Side-chain swaps in a nanobody modelled against ribosomal protein bL27

The starting design is a 118-residue nanobody (VHH) that lies against large ribosomal subunit protein bL27, using its framework as well as its three CDR loops. None of these binders has been made or assayed, so all structures and outcomes are computed. Each chain is numbered sequentially, without an antibody numbering scheme.

Target sequence: MAHKKGQGSVKNGRDSKPKRRGVKIYGGQAVKQSGIIVVQCGTKYAPGRFVRRASNDFLYATTAGKVYFDQGGKRVNVTPDDATVTTV

Starting binder: EVQLQESGGGLVQAGGSLRLSCAASGSFDDALMMGWYRQAPGKQREVVAVIDDDGTIDYVDSVKGRFTISRDNAKNTVYLQMNSLKPEDTAVYYCNVLIRGDGMRQEWGKGTLVTVSS

This is the structural model for those sequences.
């Protein structure tokens, strides 16, 4: 019998497909340098400003900043953080 | 294992020019991205320019048209030609590389001071 705590096993049965949807950081959200913005199998999203494509087609930020999308949501960009006063 | 050696900083009058250099040496497979960052007193470190191994370049808007980044892949060296310098460009400039090895890893130089007097 299921001895898992509370949940039916259906919820996490691992029949789910690998992630294909694959945006991890949405427009307006912050990203760290080298942070992954998009996980993809192929080139559904294109790299724009301060974004590059890794060898596995993931898109990552080349610098810290704020993510935005253009070209109808198909190109991923980062606006670098301003040089604000250091809070330490 | 990786060492970054910056040079070229100094004192210059507004409107002047400087050229920074940074050579990467040591044990690594590839320098995927090389770039320059700067930190002015009391401010956070900010990106200035980056250039990937294919030669694709991004500049922060405040330096676009005034600064030029380039790299010599054979020497693993990145350069920053800074023209039309302004007092607000005064900062410590740091070389940064993104290295392929056991995944992607960043390395930083020690920094070189650029002072632009009005």
């Amino acid at each position: 019998m299921a001895h898992k705590k509370g949940q039916g096993s259906v919820k996490n049965g691992r029949d789910s497909k690998p992630k294909r949807r694959g945006v991890k950081i949405y427009g307006g959200q912050a990203v760290k340098q080298s942070g992954i913005i998009v996980v993809q199998c192929g080139t559904k999203y294109a790299p724009g400003r301060f974004v590059r494509r890794a060898s596995n087609d993931f898109l990552y930020a080349t610098t810290a900043g704020k993510v935005y999308f253009d070209q109808g949501g198909k190109r991923v960009n980062v606006t670098p953080d301003d040089a604000t006063v250091t809070t330490v | 294992e990786v060492q970054l050696q910056e040079s070229g900083g100094g004192l210059v009058q507004a409107g002047g020019s400087l050229r920074l250099s940074c050579a990467a040496s040591g044990s690594f497979d590839d320098a995927l991205m090389m770039g320059w960052y700067r930190q002015a007193p009391g401010k956070q470190r900010e990106v200035v320019a980056v250039i990937d191994d294919d030669g694709t370049i991004d500049y922060v808007d405040s330096v676009k048209g005034r600064f030029t980044i380039s790299r010599d892949n054979a020497k693993n060296t990145v350069y920053l030609q800074m023209n039309s310098l302004k007092p607000e460009d005064t900062a410590v400039y740091y070389c940064n590389v993104l290295i392929r090895g056991d995944g992607m890893r960043q390395e930083w130089g020690k920094g070189t001071l650029v002072t632009v007097s009005s």

In CDR2, binder Asp52 and Asp58 form salt bridges with target Arg52, and framework Asp61 pairs with target Arg49. Binder Val47 and Val50 rest against target Phe50, while binder Tyr37, Asn96 and Gln106 hydrogen-bond to target Gln33. Binder residues 42 to 44 run alongside target residues 83 to 86. Each mutant is built on and compared with the template, meaning the best design so far.

D58E, in CDR2, gives weaker predicted binding. Binder Asp58 touches target Arg49 and Phe50, hydrogen-bonds to the Phe50 backbone and pairs with target Arg52. The glutamate mutant cannot be placed reliably. Since the charge is retained, the extra methylene probably spoils a close geometric fit.

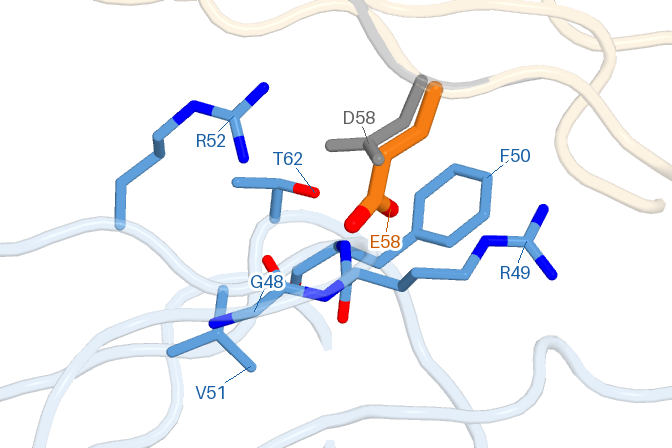
D58E overlaid on the template's pose near target Arg49, Phe50 and Arg52, with the old side chain gray, the new one orange and target residues blue. Each close-up shows one of several predicted models, with close polar atoms joined by dashes; only those that persist from model to model count as bonds in the text.

T56S with I57F leaves predicted affinity essentially unchanged. Binder Thr56 lies against target Arg52 and hydrogen-bonds to it through its own backbone, whereas serine only grazes it. Binder residue 57 is marginal as either isoleucine or phenylalanine, so this edge of CDR2 appears tolerant.

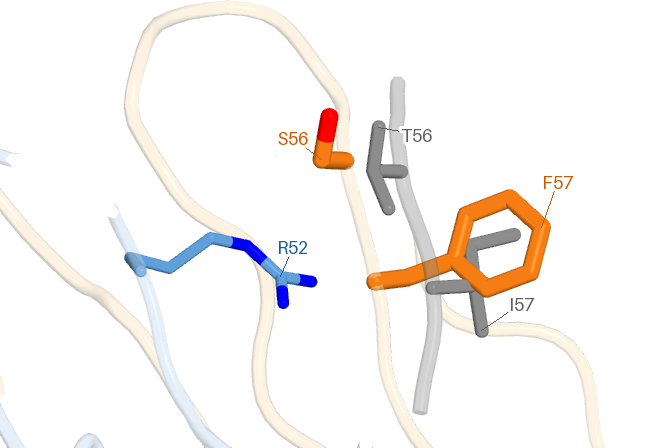
T56S and I57F beside target Arg52.

D58I, N96L and M104V together bring a large predicted loss, and no dependable pose emerges. Hydrocarbon side chains cannot make the polar bonds of binder Asp58, or that of Asn96 to target Gln33. Binder Met104 has only a glancing contact with target Tyr60 to lose. The polar losses are the likelier cause, although no swap is isolated.

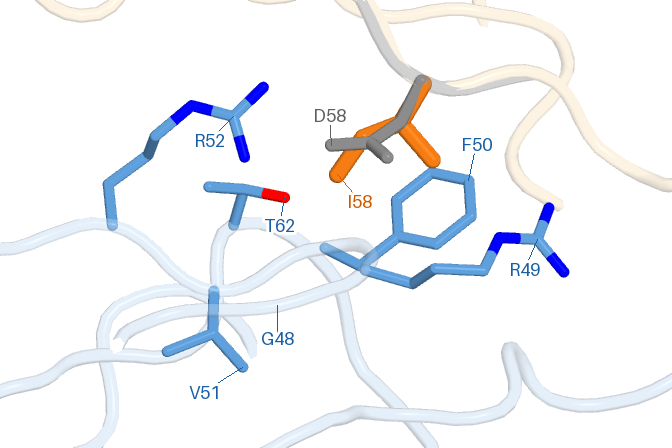
D58I overlaid on the template's pose, with target Arg49, Phe50 and Arg52.

The mutant carrying M33T, L98M and M104I is superior by the score and becomes the template. In CDR1, binder residue 33 exchanges contact with target Arg52 and Thr62 for a hydrogen bond to target Tyr60. In CDR3, Met98 reaches target Gln33 and Thr62 as well as the Tyr60 that leucine touches, and Ile104 settles against target Ser34 and Tyr60. Binder Leu32 also joins this aromatic ring, and Arg100 bonds to target Ser55, while two framework residues, Lys43 and Gln44, lose their backbone bonds to target Thr86. Closer enclosure of Tyr60 plausibly explains the gain, which belongs to the set as a whole.

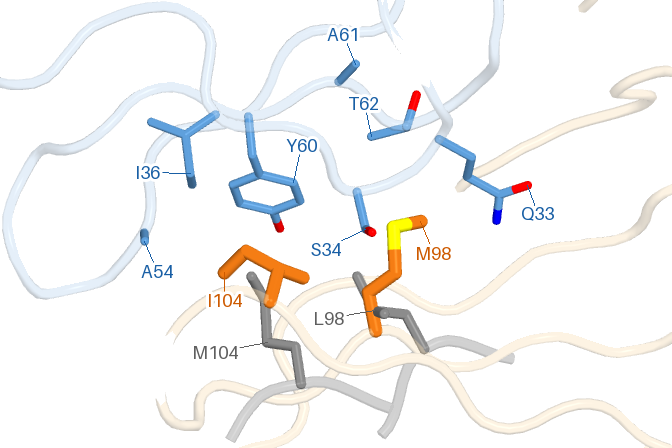
L98M and M104I around target Gln33, Ser34, Tyr60 and Thr62.

Combining T33N, V50Q and Q106R lowers predicted affinity. Binder Gln50 adds hydrogen bonds to target Thr62, but Asn33 loses the bond to target Tyr60. Binder Arg106 holds target Gln33 without the glutamine's bonds to its backbone and to Ser34. Binder Leu32 also leaves Tyr60, and the new polar contacts seemingly cannot offset these losses.

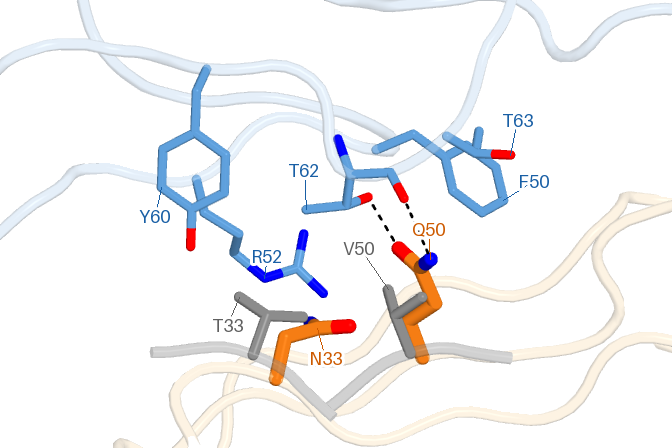
V50Q and T33N near target Phe50, Tyr60 and Thr62.

With R100H, in CDR3, predicted binding is about the same. Binder Arg100 bonds to target Ser55 and touches Asn56; histidine instead contacts and hydrogen-bonds to target Tyr60, while binder Leu32 loses that ring. This looks like an even exchange.

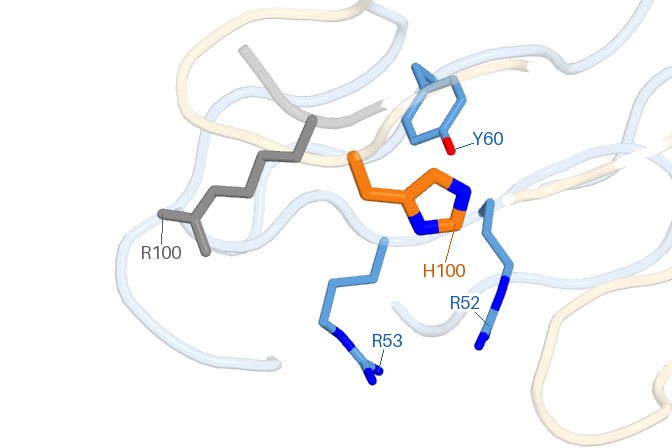
R100H near target Arg52, Arg53 and Tyr60, with the old binder overlaid on the new pose.

I104P is inferior by the score. Proline keeps contact with target Tyr60 and trades Ser34 for Ile36, and binder residues 100 and 101 gain backbone bonds to target Ser55. However, binder Leu32 and Thr33 lose their hold on Tyr60, and Tyr37 loses its bond to target Gln33. Proline's constrained backbone may reshape CDR3 at their expense.

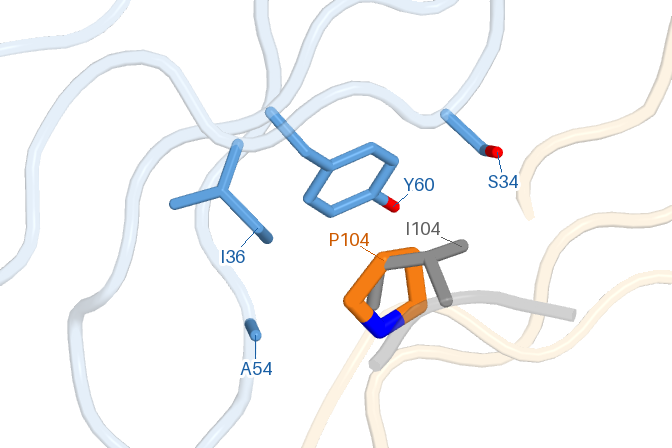
I104P among target Ser34, Ile36 and Tyr60.

L32Y paired with I104T makes no clear difference to predicted affinity. Binder Tyr32 lacks the leucine's contacts with target Ala54 and Tyr60, and Thr104 merely brushes target Ser34. New backbone bonds from binder residues 100 and 101 to target Ser55 may compensate for the reduced packing.

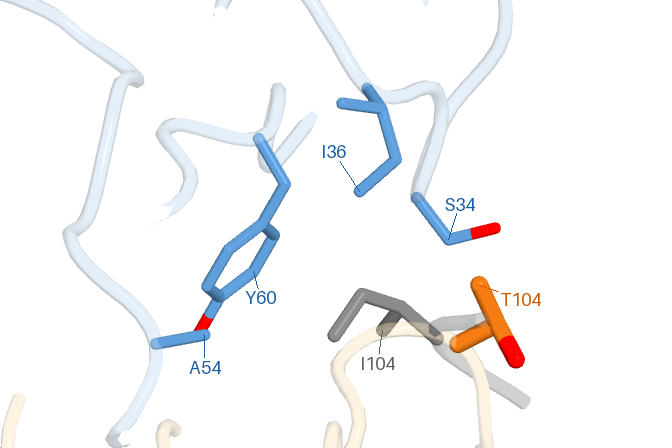
I104T near target Ser34, Ala54 and Tyr60.

Predicted binding is much weaker for N96G with Q106Y, and the model finds no trustworthy placement. In the template, both binder amides hydrogen-bond to target Gln33, and Gln106 also bonds to Ser34. Glycine removes one amide and a bulky ring replaces the other, which probably dismantles this network.

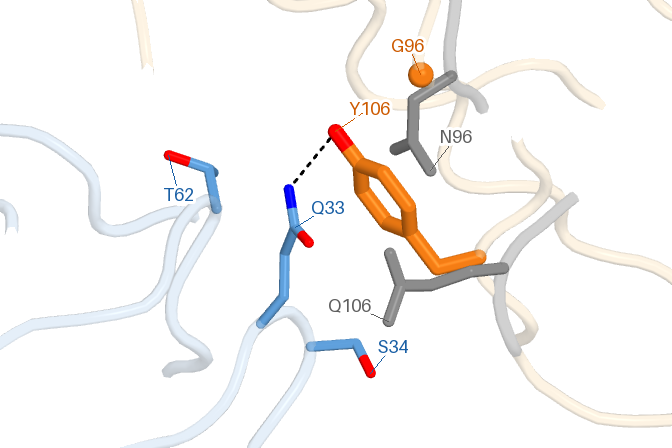
Q106Y and N96G by target Gln33, Ser34 and Thr62.

T56D yields a predicted gain and is carried forward in the template. Binder Thr56 leans on target Arg52, whereas Asp56 hydrogen-bonds to it through the binder backbone. Binder Thr33 also gains contact with target Thr62. A negative charge near arginine may help, although no new salt bridge appears.

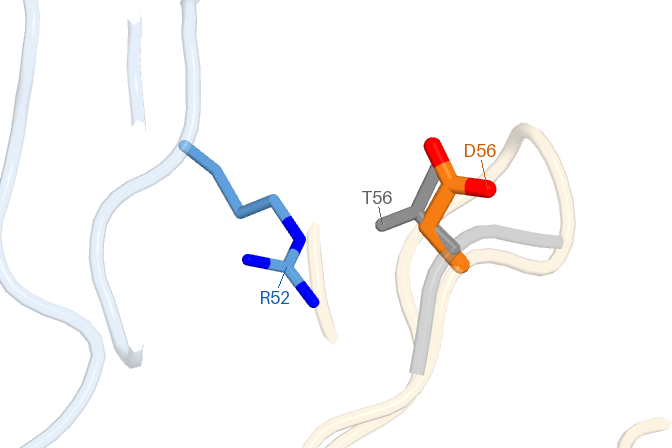
T56D next to target Arg52.

R100F is neutral by the score. Binder Arg100 only skims target Ser55 and Asn56 in this template, while phenylalanine lies against Ala54 and Asn56. The added packing may be offset by binder Thr33 losing target Thr62, and the positive charge seems dispensable.

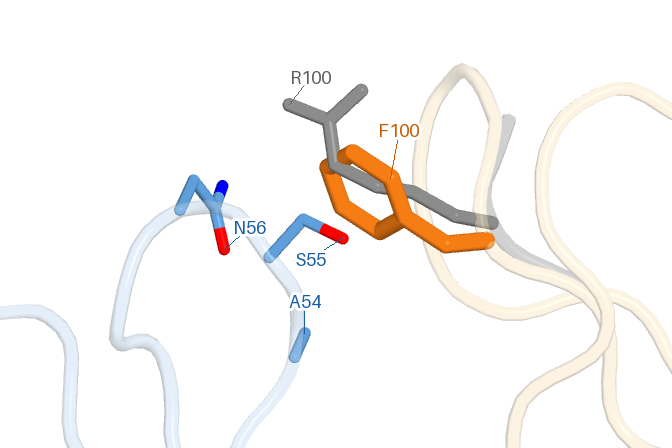
R100F beside target Ala54, Ser55 and Asn56.

Predicted affinity is higher with D56Y and R100M, and this mutant takes over as the template. Binder Tyr56 rests against target Arg52 in place of the aspartate's backbone bond, and Met100 makes firmer contact with target Asn56 than arginine does. Aromatic rings often pair well with arginine, but neither swap is examined alone. The gain comes despite binder Asp58 losing its salt bridge to Arg52, so acidic partners are evidently not the only way to suit that residue.

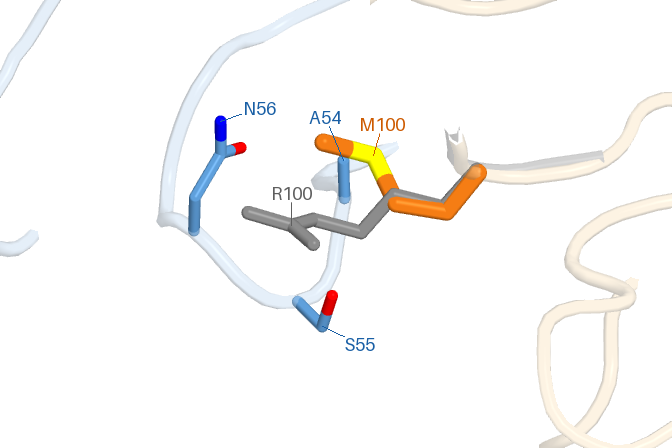
R100M beside target Ala54, Ser55 and Asn56.

M100I causes a large predicted loss. Isoleucine gives up the methionine's contact with target Asn56 and finds no steady replacement. Binder Tyr37 gains a bond to target Thr63, but Thr33 loses its bond to target Tyr60, and Leu32 leaves target Ala54. Unlike arginine, histidine, phenylalanine and methionine, isoleucine branches right next to the backbone, which may disturb the loop.

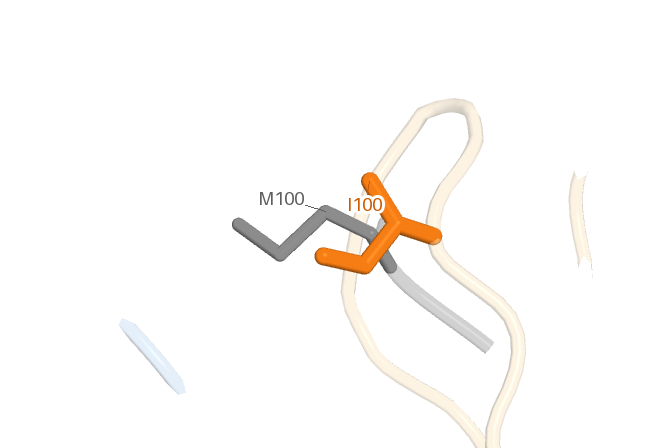
M100I with the old binder overlaid on the new pose and no target residue close enough to draw.

The combination of L32A, M100F and Q106E is far inferior by the score. Binder Ala32 drops the contacts with target Ala54 and Tyr60, which Phe100 now occupies, and binder Met98 loses Tyr60. Binder Glu106 still bonds to target Gln33 and Ser34 but loses the bond to the Gln33 backbone, consistent with a carboxylate's inability to donate hydrogen bonds. The individual costs cannot be separated.

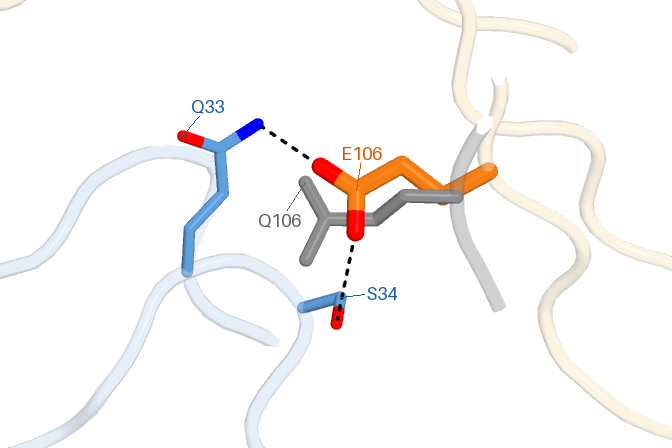
Q106E facing target Gln33 and Ser34.

Y59I leaves predicted binding about level. Binder Tyr59 bonds to target Arg49 through its backbone, while isoleucine has only faint contact with Arg49 and Phe50. Neither the ring nor that bond appears essential.

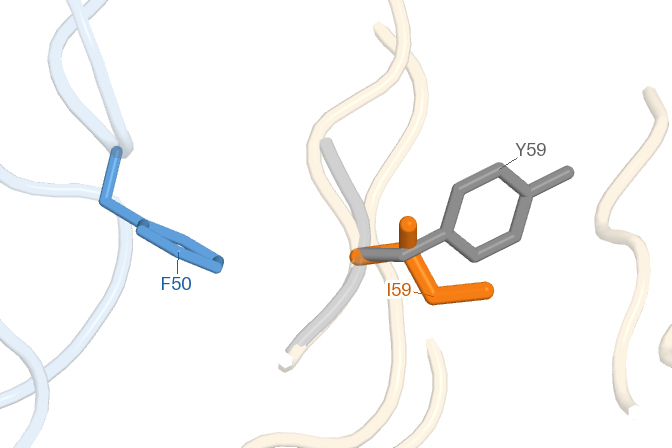
Y59I near target Phe50.

For D52T with D58Q, predicted affinity is far lower, and the pose is no longer reliable. Threonine cannot form the salt bridge from binder Asp52 to target Arg52. Glutamine, like glutamate, may be too long to reproduce the bond from binder Asp58 to the target Phe50 backbone. Either swap could be responsible.

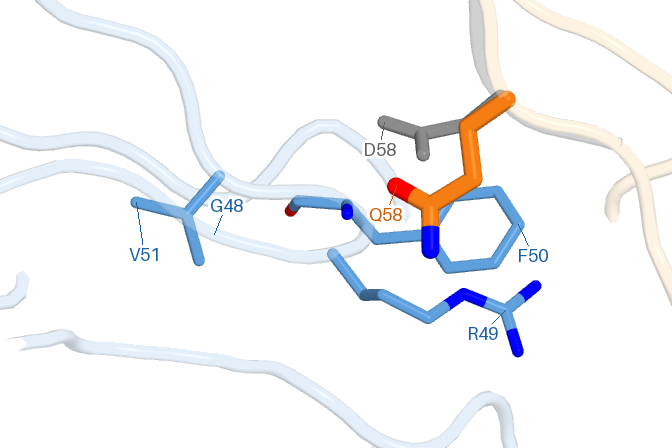
D58Q overlaid on the template's pose, with target Gly48, Arg49, Phe50 and Val51.

T33Y makes predicted binding much weaker. Binder Thr33 bonds to target Tyr60 and touches Thr62, and the tyrosine mutant has no well-defined placement. A site that admits threonine or flexible methionine probably lacks room for a rigid ring.

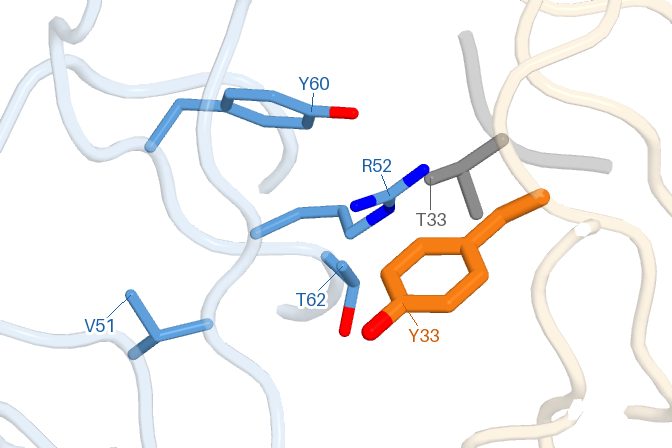
T33Y amid target Arg52, Tyr60 and Thr62.

L32F, Y56F and Y59W together give a large predicted loss. In the template, these binder positions meet target Ala54 and Tyr60, Arg52, and Arg49, respectively. The mutant gives no credible pose, and the contacts do not reveal the cause. Bulk at 32 alone is a doubtful explanation, since tyrosine is tolerated there alongside I104T.

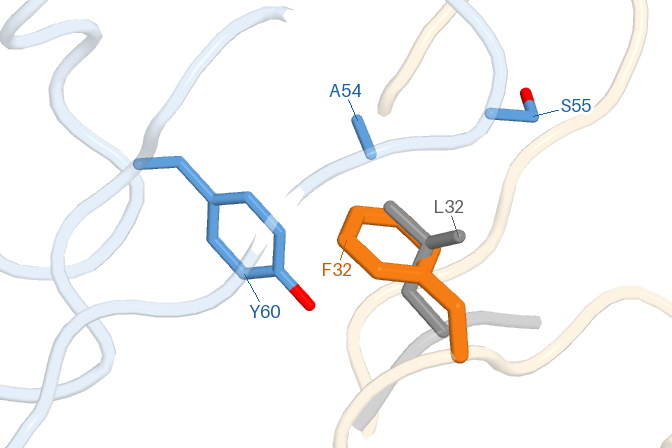
L32F overlaid on the template's pose, near target Ala54, Ser55 and Tyr60.

The best design overall carries M33T, T56Y, L98M, R100M and M104I. Its predicted binding is much stronger than that of the starting design, and its interface is modelled with moderate confidence.

Final binder: EVQLQESGGGLVQAGGSLRLSCAASGSFDDALTMGWYRQAPGKQREVVAVIDDDGYIDYVDSVKGRFTISRDNAKNTVYLQMNSLKPEDTAVYYCNVMIMGDGIRQEWGKGTLVTVSS

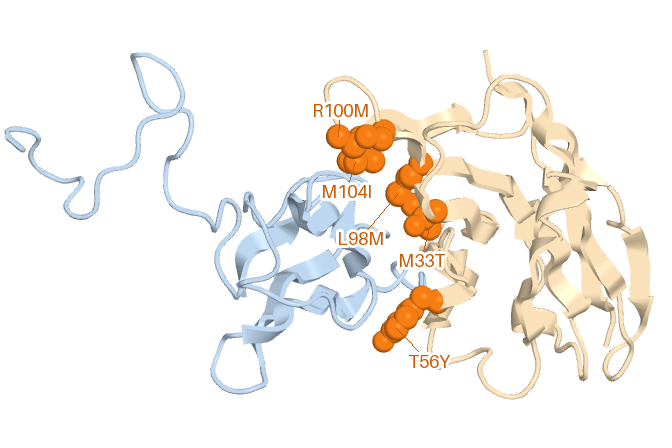
The final complex, with the target pale blue, the binder pale orange and the side chains that differ from the start as orange spheres.

Against bL27, the predictions favor nonpolar side chains around target Tyr60, here binder Leu32, Met98 and Ile104, with a small hydrogen-bonding Thr33 beside them. They favor keeping the amides Asn96 and Gln106, together with Tyr37, at target Gln33 and Ser34. Along target Arg49, Phe50 and Arg52, the favored arrangement has short acids at binder 52, 58 and 61, valines at 47 and 50, and tyrosine at 56. Asp58 seems to matter for its fit to the target backbone more than for its salt bridge. Methionine suits binder position 100 beside target Asn56, while 57 and 59 appear permissive. The predictions argue against lengthening Asp58, a bulky ring at 33, isoleucine at 100 and proline at 104, and, on evidence from combined swaps only, against replacing Asp52 or the amides that face target Gln33.